# Nanobody recognition of an MTH865 family protein

The target was an MTH865 family protein from Haloarchaeobius.

Target sequence: MDDDAVERELRAQLTAALESAEYPVADPFDLVPAIPGGPQTRFEVGEERYSAMELAVRLADYQSFPYESVDEVVDDVIAAMREEGLL

Starting nanobody, numbered sequentially along the chain: QVQLVESGGGLVQPGGRLRLSCAASGFTFDRLNVQWYRQSPGTERELVAAIFVKGDLTDYGDSVKGRFTISRDNAKTTVYLEMNSLKPEDTATYYCSAWQNGRLYWGRGTQVTVSS

The predicted pose of the binder on its target:
């Protein structure tokens, strides 16, 4: 699976997981409880898998809360994952 | 100024119990999500437990499920970690962490040693 396909699939996973949150969201640890599968929900990134809880902590220093929409948070999660070297 | 201070660590025998406290000051505590992490020398930090205000939800790392319990006392602005059935593998420095106003804060940690 090429890098563009990995990112596209990750965006779909993140959007589905995070669209149920109450926006605006000012705390990454308020996003995690909103995920339908719960804090241990896993996101597939190529052959790697990361839990929502793991990502919330790893990415906290790279993100710019608050977010006004699911698209805004997903864009910033993708960017933060690139900064952390997970994409 | 915000501060997280862990306490309650110590030396305990296998099968023993400890109660850790995370005293939070300067936070908006009734809205504060708190996590416990641990780290042993030569390893990465590992999630132990988390308590979320929204949804009144708690979560635990797989290695501690059923043995550890996280709780909060808003009047004392403190989060607790009750640790039961302790094993040598639980030996680590335990840190509490909380996010507020764009920053992730960490306490200094408290040492838990489980040894005969």
């Amino acid at each position: 699976m090429d890098d563009d396909a990995v990112e596209r699939e990750l965006r779909a996973q993140l959007t589905a997981a995070l669209e149920s949150a109450e926006y605006p969201v000012a705390d990454p640890f308020d996003l995690v409880p909103a995920i339908p599968g719960g804090p241990q929900t896993r996101f597939e990134v190529g052959e790697e898998r990361y839990s929502a809880m793991e990502l919330a902590v790893r990415l906290a220093d790279y993100q710019s809360f608050p977010y006004e929409s699911v698209d805004e948070v997903v864009d910033d999660v993708i960017a933060a994952m690139r900064e952390e070297g997970l994409l | 100024q915000v501060q997280l201070v862990e306490s309650g660590g110590g030396l305990v025998q296998p099968g023993g119990r400890l109660r850790l406290s995370c005293a939070a000051s300067g936070f908006t505590f009734d809205r504060l999500n708190v996590q416990w992490y641990r780290q042993s020398p030569g390893t990465e930090r590992e999630l132990v437990a988390a308590i979320f205000v929204k949804g009144d939800l708690t979560d635990y790392g797989d290695s501690v499920k059923g043995r550890f319990t996280i709780s909060r006392d808003n009047a004392k602005t403190t989060v607790y970690l009750e640790m039961n059935s302790l094993k040598p593998e639980d030996t680590a420095t335990y840190y509490c962490s909380a996010w507020q106003n764009g920053r992730l804060y960490w306490g200094r940690g408290t040492q838990v040693t489980v040894s005969s």

No experiment lay behind these structures or binding outcomes; all were computed predictions.

## Binder side chains around target F29

In the first round, variant F52W had far lower predicted affinity than the template, meaning the best design so far, here the starting nanobody. In the binder's CDR2, F52 had rested against target F29, V32, P33, P39 and M53, a nonpolar surface well suited to a phenyl ring. The tryptophan variant could not be placed reliably on the target, perhaps because the larger indole did not fit that space.

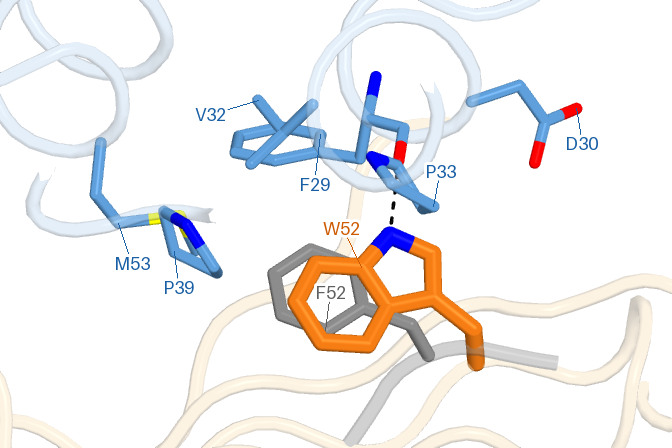
F52W beside target F29, V32, P33, P39 and M53, with the old side chain gray, the new one orange and target residues blue. The close-ups each come from a single predicted structure, whose polar contacts are dashed; the description keeps to bonds found in a majority of the models.

Predicted affinity following F52D turned out far lower than the template's. The binding geometry again became uncertain. Aspartate offered a short, charged side chain in place of the ring, and burying a carboxylate among nonpolar groups would probably have cost hydration with little in return.

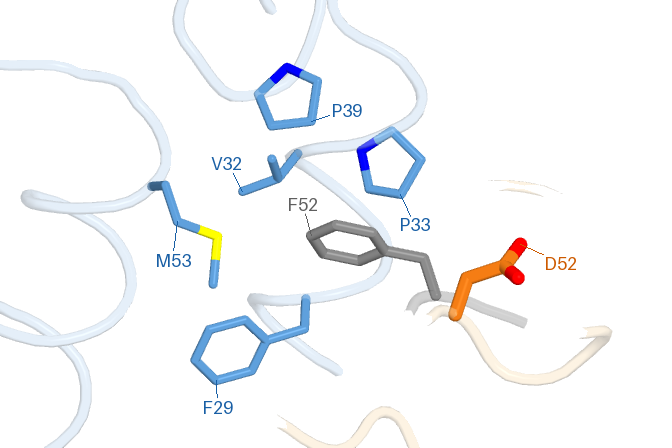
F52D laid onto the earlier design's pose, with target F29, V32, P33, P39 and M53.

Following L104W, in CDR3, the modelled complex showed severely impaired binding. The template's leucine had touched target F29, whereas the variant had no dependable bound arrangement. Both side chains were hydrophobic, so size or shape was the likelier problem.

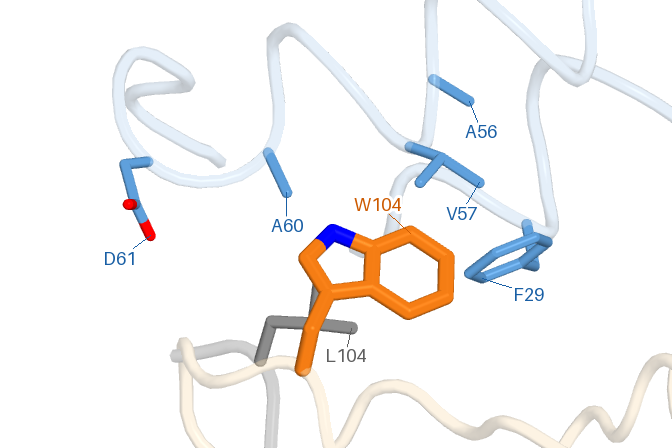
L104W near target F29, V57 and A60.

Per the model, F52M probably impaired recognition of the target. Methionine still reached target F29, P33 and M53, but no longer V32 or P39. Elsewhere, binder Y37 lost target V57, and binder L104 lost target F29. A flexible nonpolar chain apparently replaced only part of the ring's broad face.

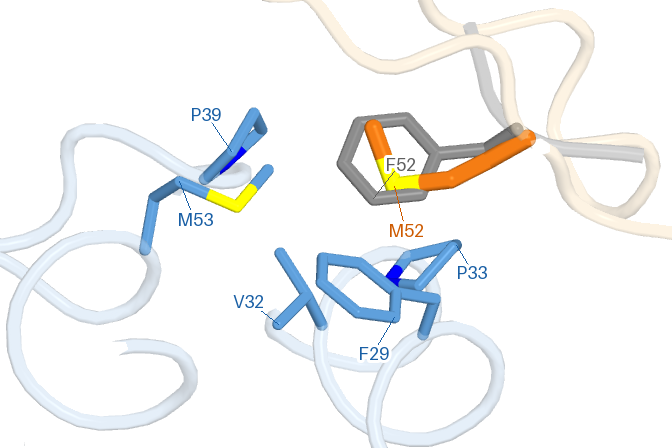
F52M with target F29, V32, P33, P39 and M53.

## The target's prolines and aspartates

The predicted effect of L57R on binding, judged against the template, was a large reduction. In the binder's CDR2, L57 had lain against target P33 and P39; with arginine, no reliable complex emerged. Proline rings offer mostly hydrocarbon surface, which plausibly suited leucine better than a long, charged side chain.

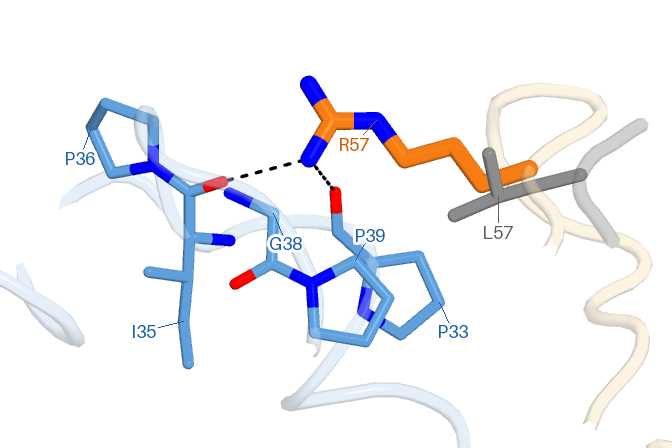
L57R near target P33, G38 and P39.

Variant N33A, in CDR1, had far lower computed affinity than the template. Binder N33 had hydrogen-bonded to target D27, D30 and the backbone of F29, while also touching F29. A methyl group could form none of those bonds, which probably explained why the variant's placement became uncertain.

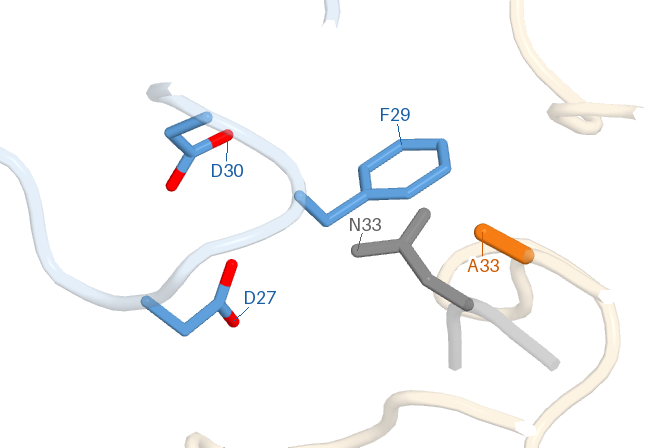
N33A with target D27, F29 and D30.

Modelled affinity following L57A turned out lower than the template's. Where leucine had met target P33 and P39, alanine made no lasting contact. Nonpolar character alone seemed insufficient without the length to reach the prolines.

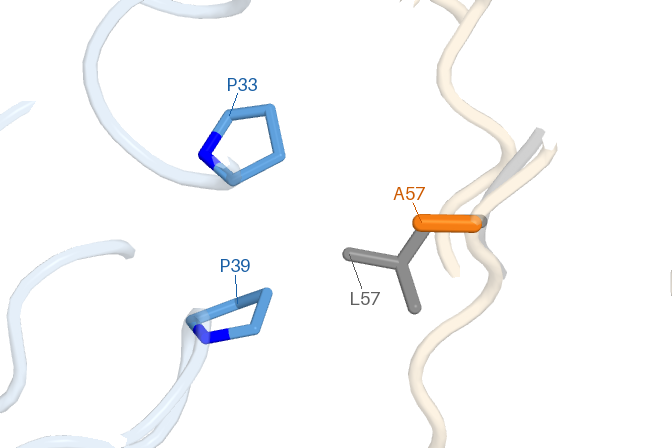
L57A with target P33 and P39.

## CDR3 and the adjoining binding face

Following G102N, the complex showed improved binding in the prediction. The CDR3 glycine had made no persistent contact with the target. Asparagine hydrogen-bonded to the backbone of target F65 and also lay against that residue. Loops often leave backbone groups available for bonding, and the new amide apparently used one to extend the interface. This variant became the template.

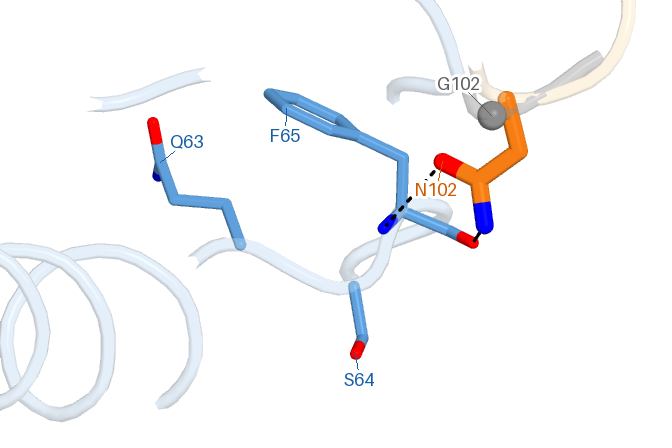
G102N beside target Q63, S64 and F65.

Per the model, L104V probably weakened recognition greatly. In the new template, binder L104 touched target F29, V57 and A60. The shorter valine held none of these contacts, and binder N102 no longer nestled against target F65. Together with the tryptophan result, this suggested a nonpolar space closely matched to leucine.

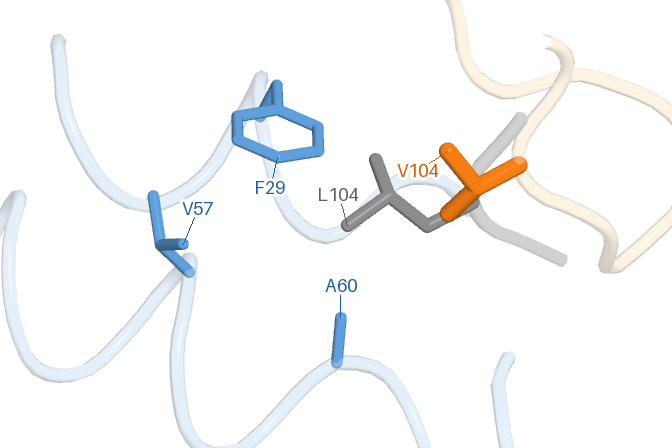
L104V with target F29, V57 and A60.

The computed effect of Q35W, in CDR1, was a large reduction in binding relative to the template. Glutamine had rested against target F29, and the variant yielded no trustworthy binding geometry. Although aromatic rings can pair well, binder N33, F52, W99 and L104 already surrounded that target residue and may have left no room for an indole.

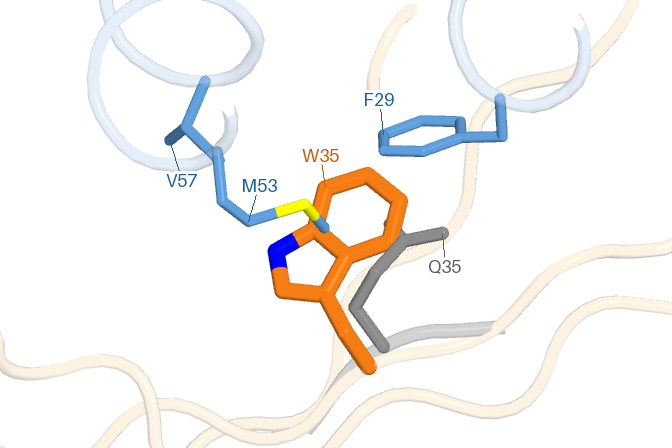
Q35W near target F29, M53 and V57.

## CDR2 against target P33, P39 and Q40

Variant F52D, now made in the template carrying N102, again had far lower predicted affinity. The ring's contacts with target F29, V32, P33, P39 and M53 gave way to an uncertain arrangement. The added CDR3 contact evidently could not offset a charge at this nonpolar site.

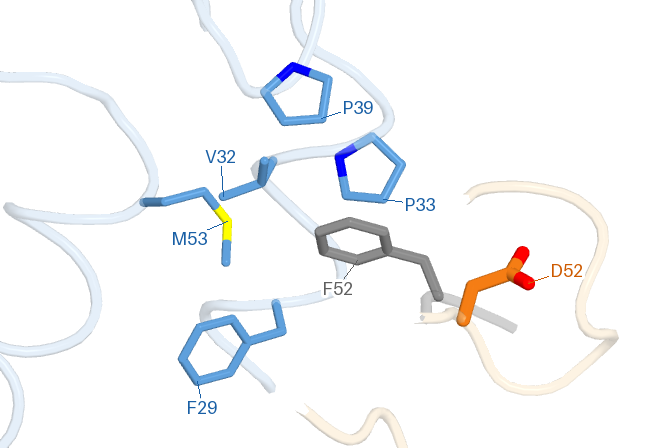
F52D superimposed on the earlier design's pose, with target F29, V32, P33, P39 and M53.

Expected affinity following L57Y turned out lower than the template's. Tyrosine touched target P33 and P39, just as leucine had, so the contacts did not explain the decline. Aromatic rings often stack well on proline, but leucine remained the best side chain tried here.

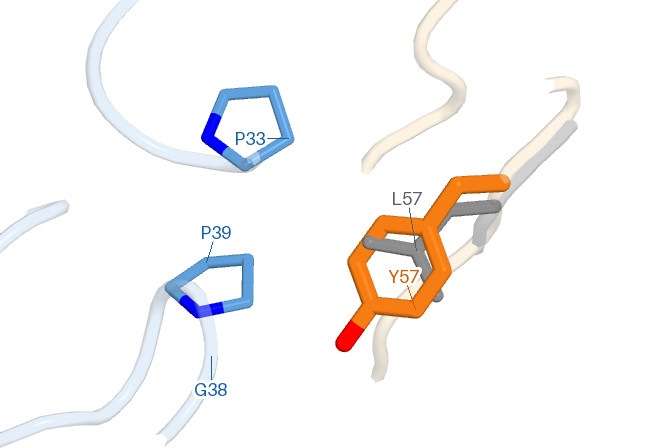
L57Y with target P33, G38 and P39.

Following F52Y, the modelled complex showed impaired binding compared with the template. Tyrosine kept target P33 but lost F29, V32, P39 and M53. Binder L57 also lost target P39, binder W99 lost a hydrogen bond to the backbone of target A26, and binder N102 no longer lay against target F65. The added hydroxyl may have been hard to accommodate in the nonpolar patch, shifting the whole binder.

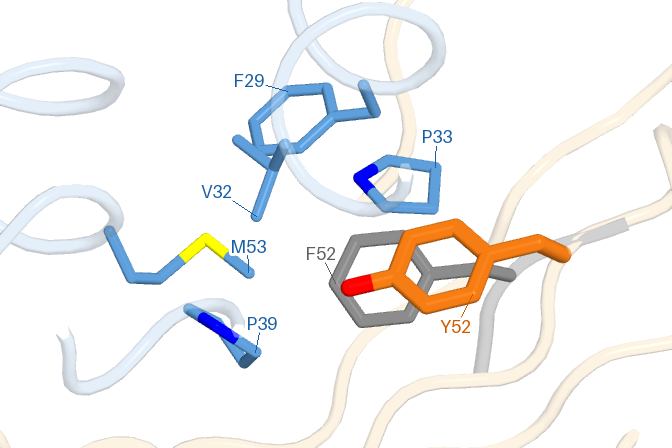
F52Y with target F29, V32, P33, P39 and M53.

Per the model, A50F probably impaired recognition severely. This CDR2 alanine had only grazed target M53, whereas phenylalanine touched both M53 and P39. However, binder N33 lost its hydrogen bond to target D27, binder F52 lost target V32, and binder D59 lost its close fit against target P39. The new ring seemed to make its contacts by displacing more valuable ones.

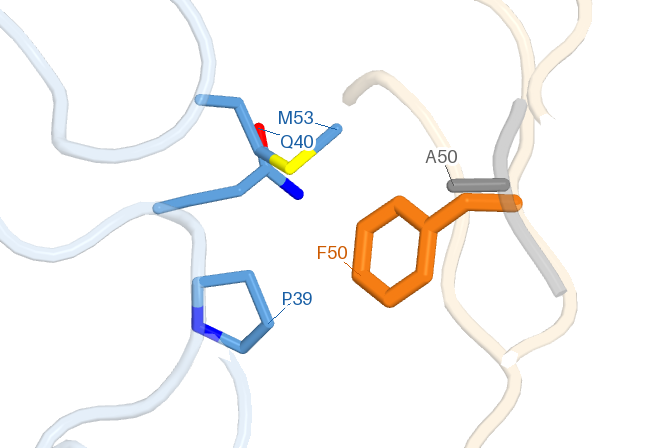
A50F near target P39, Q40 and M53.

The predicted effect of G55A on binding, judged against the template, was an improvement. The CDR2 glycine had no stable contact, while alanine's methyl group met target P33. Binder L47 also gained contact with target Q40, although binder F52 lost target V32. The methyl probably covered a little more proline surface without crowding it, and may also have stiffened the loop. A55 joined N102 in the template.

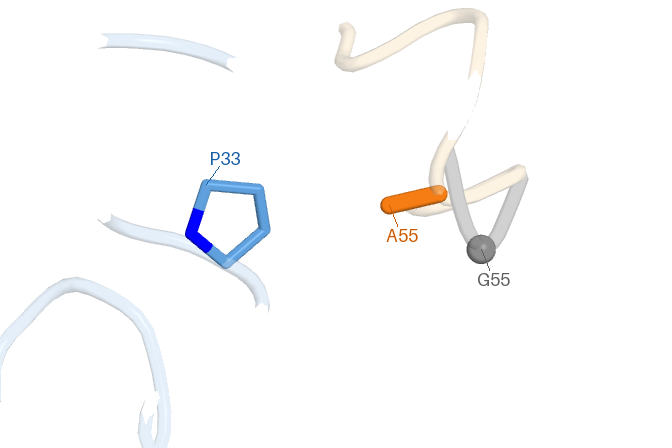
G55A beside target P33.

Variant D59T, also in CDR2, had higher predicted affinity than that template. Aspartate had touched target P39 and Q40 and hydrogen-bonded to Q40. Threonine kept the P39 contact and the hydrogen bond, but no longer lay as closely against Q40. With no new partner, the contacts alone did not account for the gain. Removing a negative charge next to a proline, on an acidic target, may have helped. T59 was carried forward with A55 and N102.

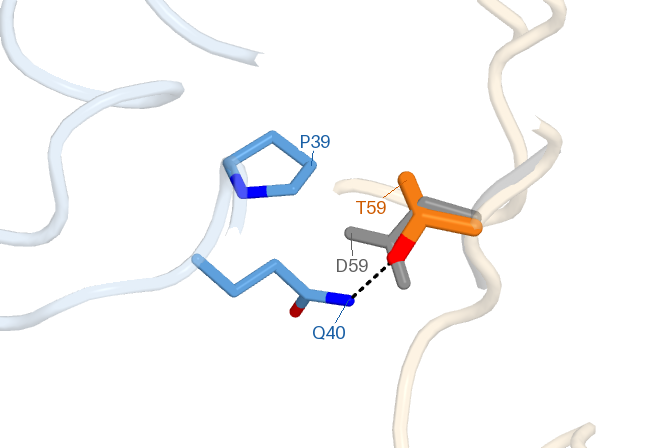
D59T with target P39 and Q40.

## CDR1 against target D27 and D30

Computed affinity following N33D turned out far lower than the template's. Asparagine had bonded to target D27, D30 and the F29 backbone, whereas the aspartate variant could not be positioned with confidence. Despite its similar shape, aspartate lacked the amide's hydrogen-bond donor and would probably have repelled the target's carboxylates.

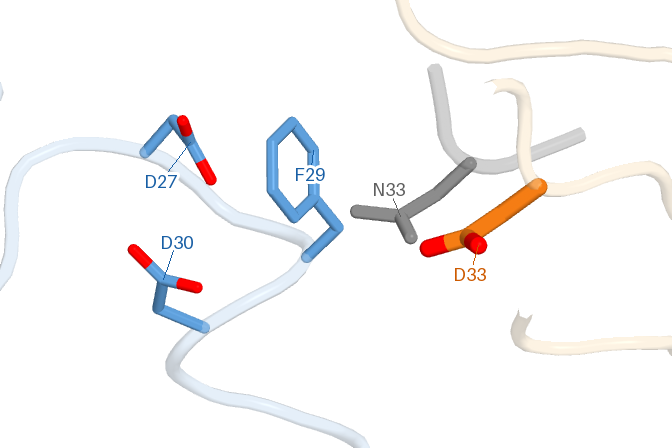
N33D with target D27, F29 and D30.

Following N33Q, the predicted complex showed severely impaired binding relative to the template. Glutamine retained the amide, yet no reliable arrangement replaced the one in which asparagine bonded to target D27, F29 and D30. Its extra methylene probably put the amide out of register. Taken with alanine and aspartate, this suggested that both chemistry and length mattered.

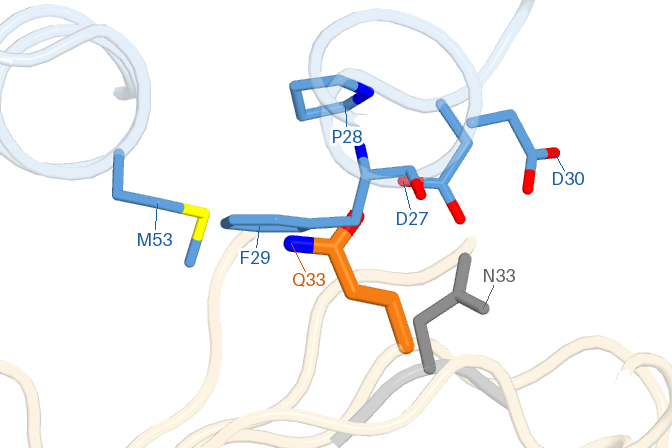
N33Q laid onto the earlier design's pose, with target D27, F29 and D30.

## The interface as a whole

The best design combined G55A, D59T and G102N. Its predicted binding was far better than the starting nanobody's, and its interface was modelled with confidence.

Final sequence: QVQLVESGGGLVQPGGRLRLSCAASGFTFDRLNVQWYRQSPGTERELVAAIFVKADLTTYGDSVKGRFTISRDNAKTTVYLEMNSLKPEDTATYYCSAWQNNRLYWGRGTQVTVSS

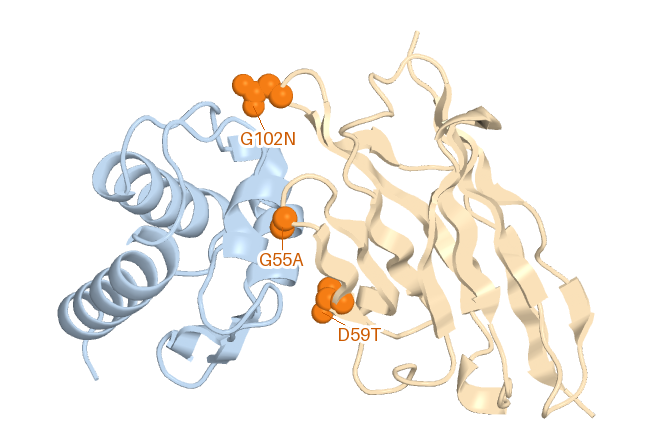
The final complex, with the target pale blue, the binder pale orange and side chains that differ from the start shown as orange spheres.

The predictions favored a close nonpolar fit around target F29 and the neighboring surface. Binder position 52 was best served by phenylalanine, which in the final complex touched target F29, V32, P33, P39 and M53. Leucine suited binder position 57, against the target's prolines, and position 104, against target F29, V57 and A60. Binder W99, Y37, L47 and W106 extended this surface, and binder K54 formed a salt bridge with target E22, but none of these was varied.

The preferred polar side chains were small and neutral: asparagine at binder position 33 for target D27, D30 and the F29 backbone, threonine at 59 for target Q40, and asparagine at 102 for the target's F65 backbone. Alanine at binder position 55 added a modest contact with target P33.

The predictions argued against large rings at binder positions 35, 50 and 104, against the charged side chains tried at 33, 52 and 57, and against shortening either leucine. Even close relatives of N33 and F52 were disfavored. What they favored was keeping that central fit and making small changes around it.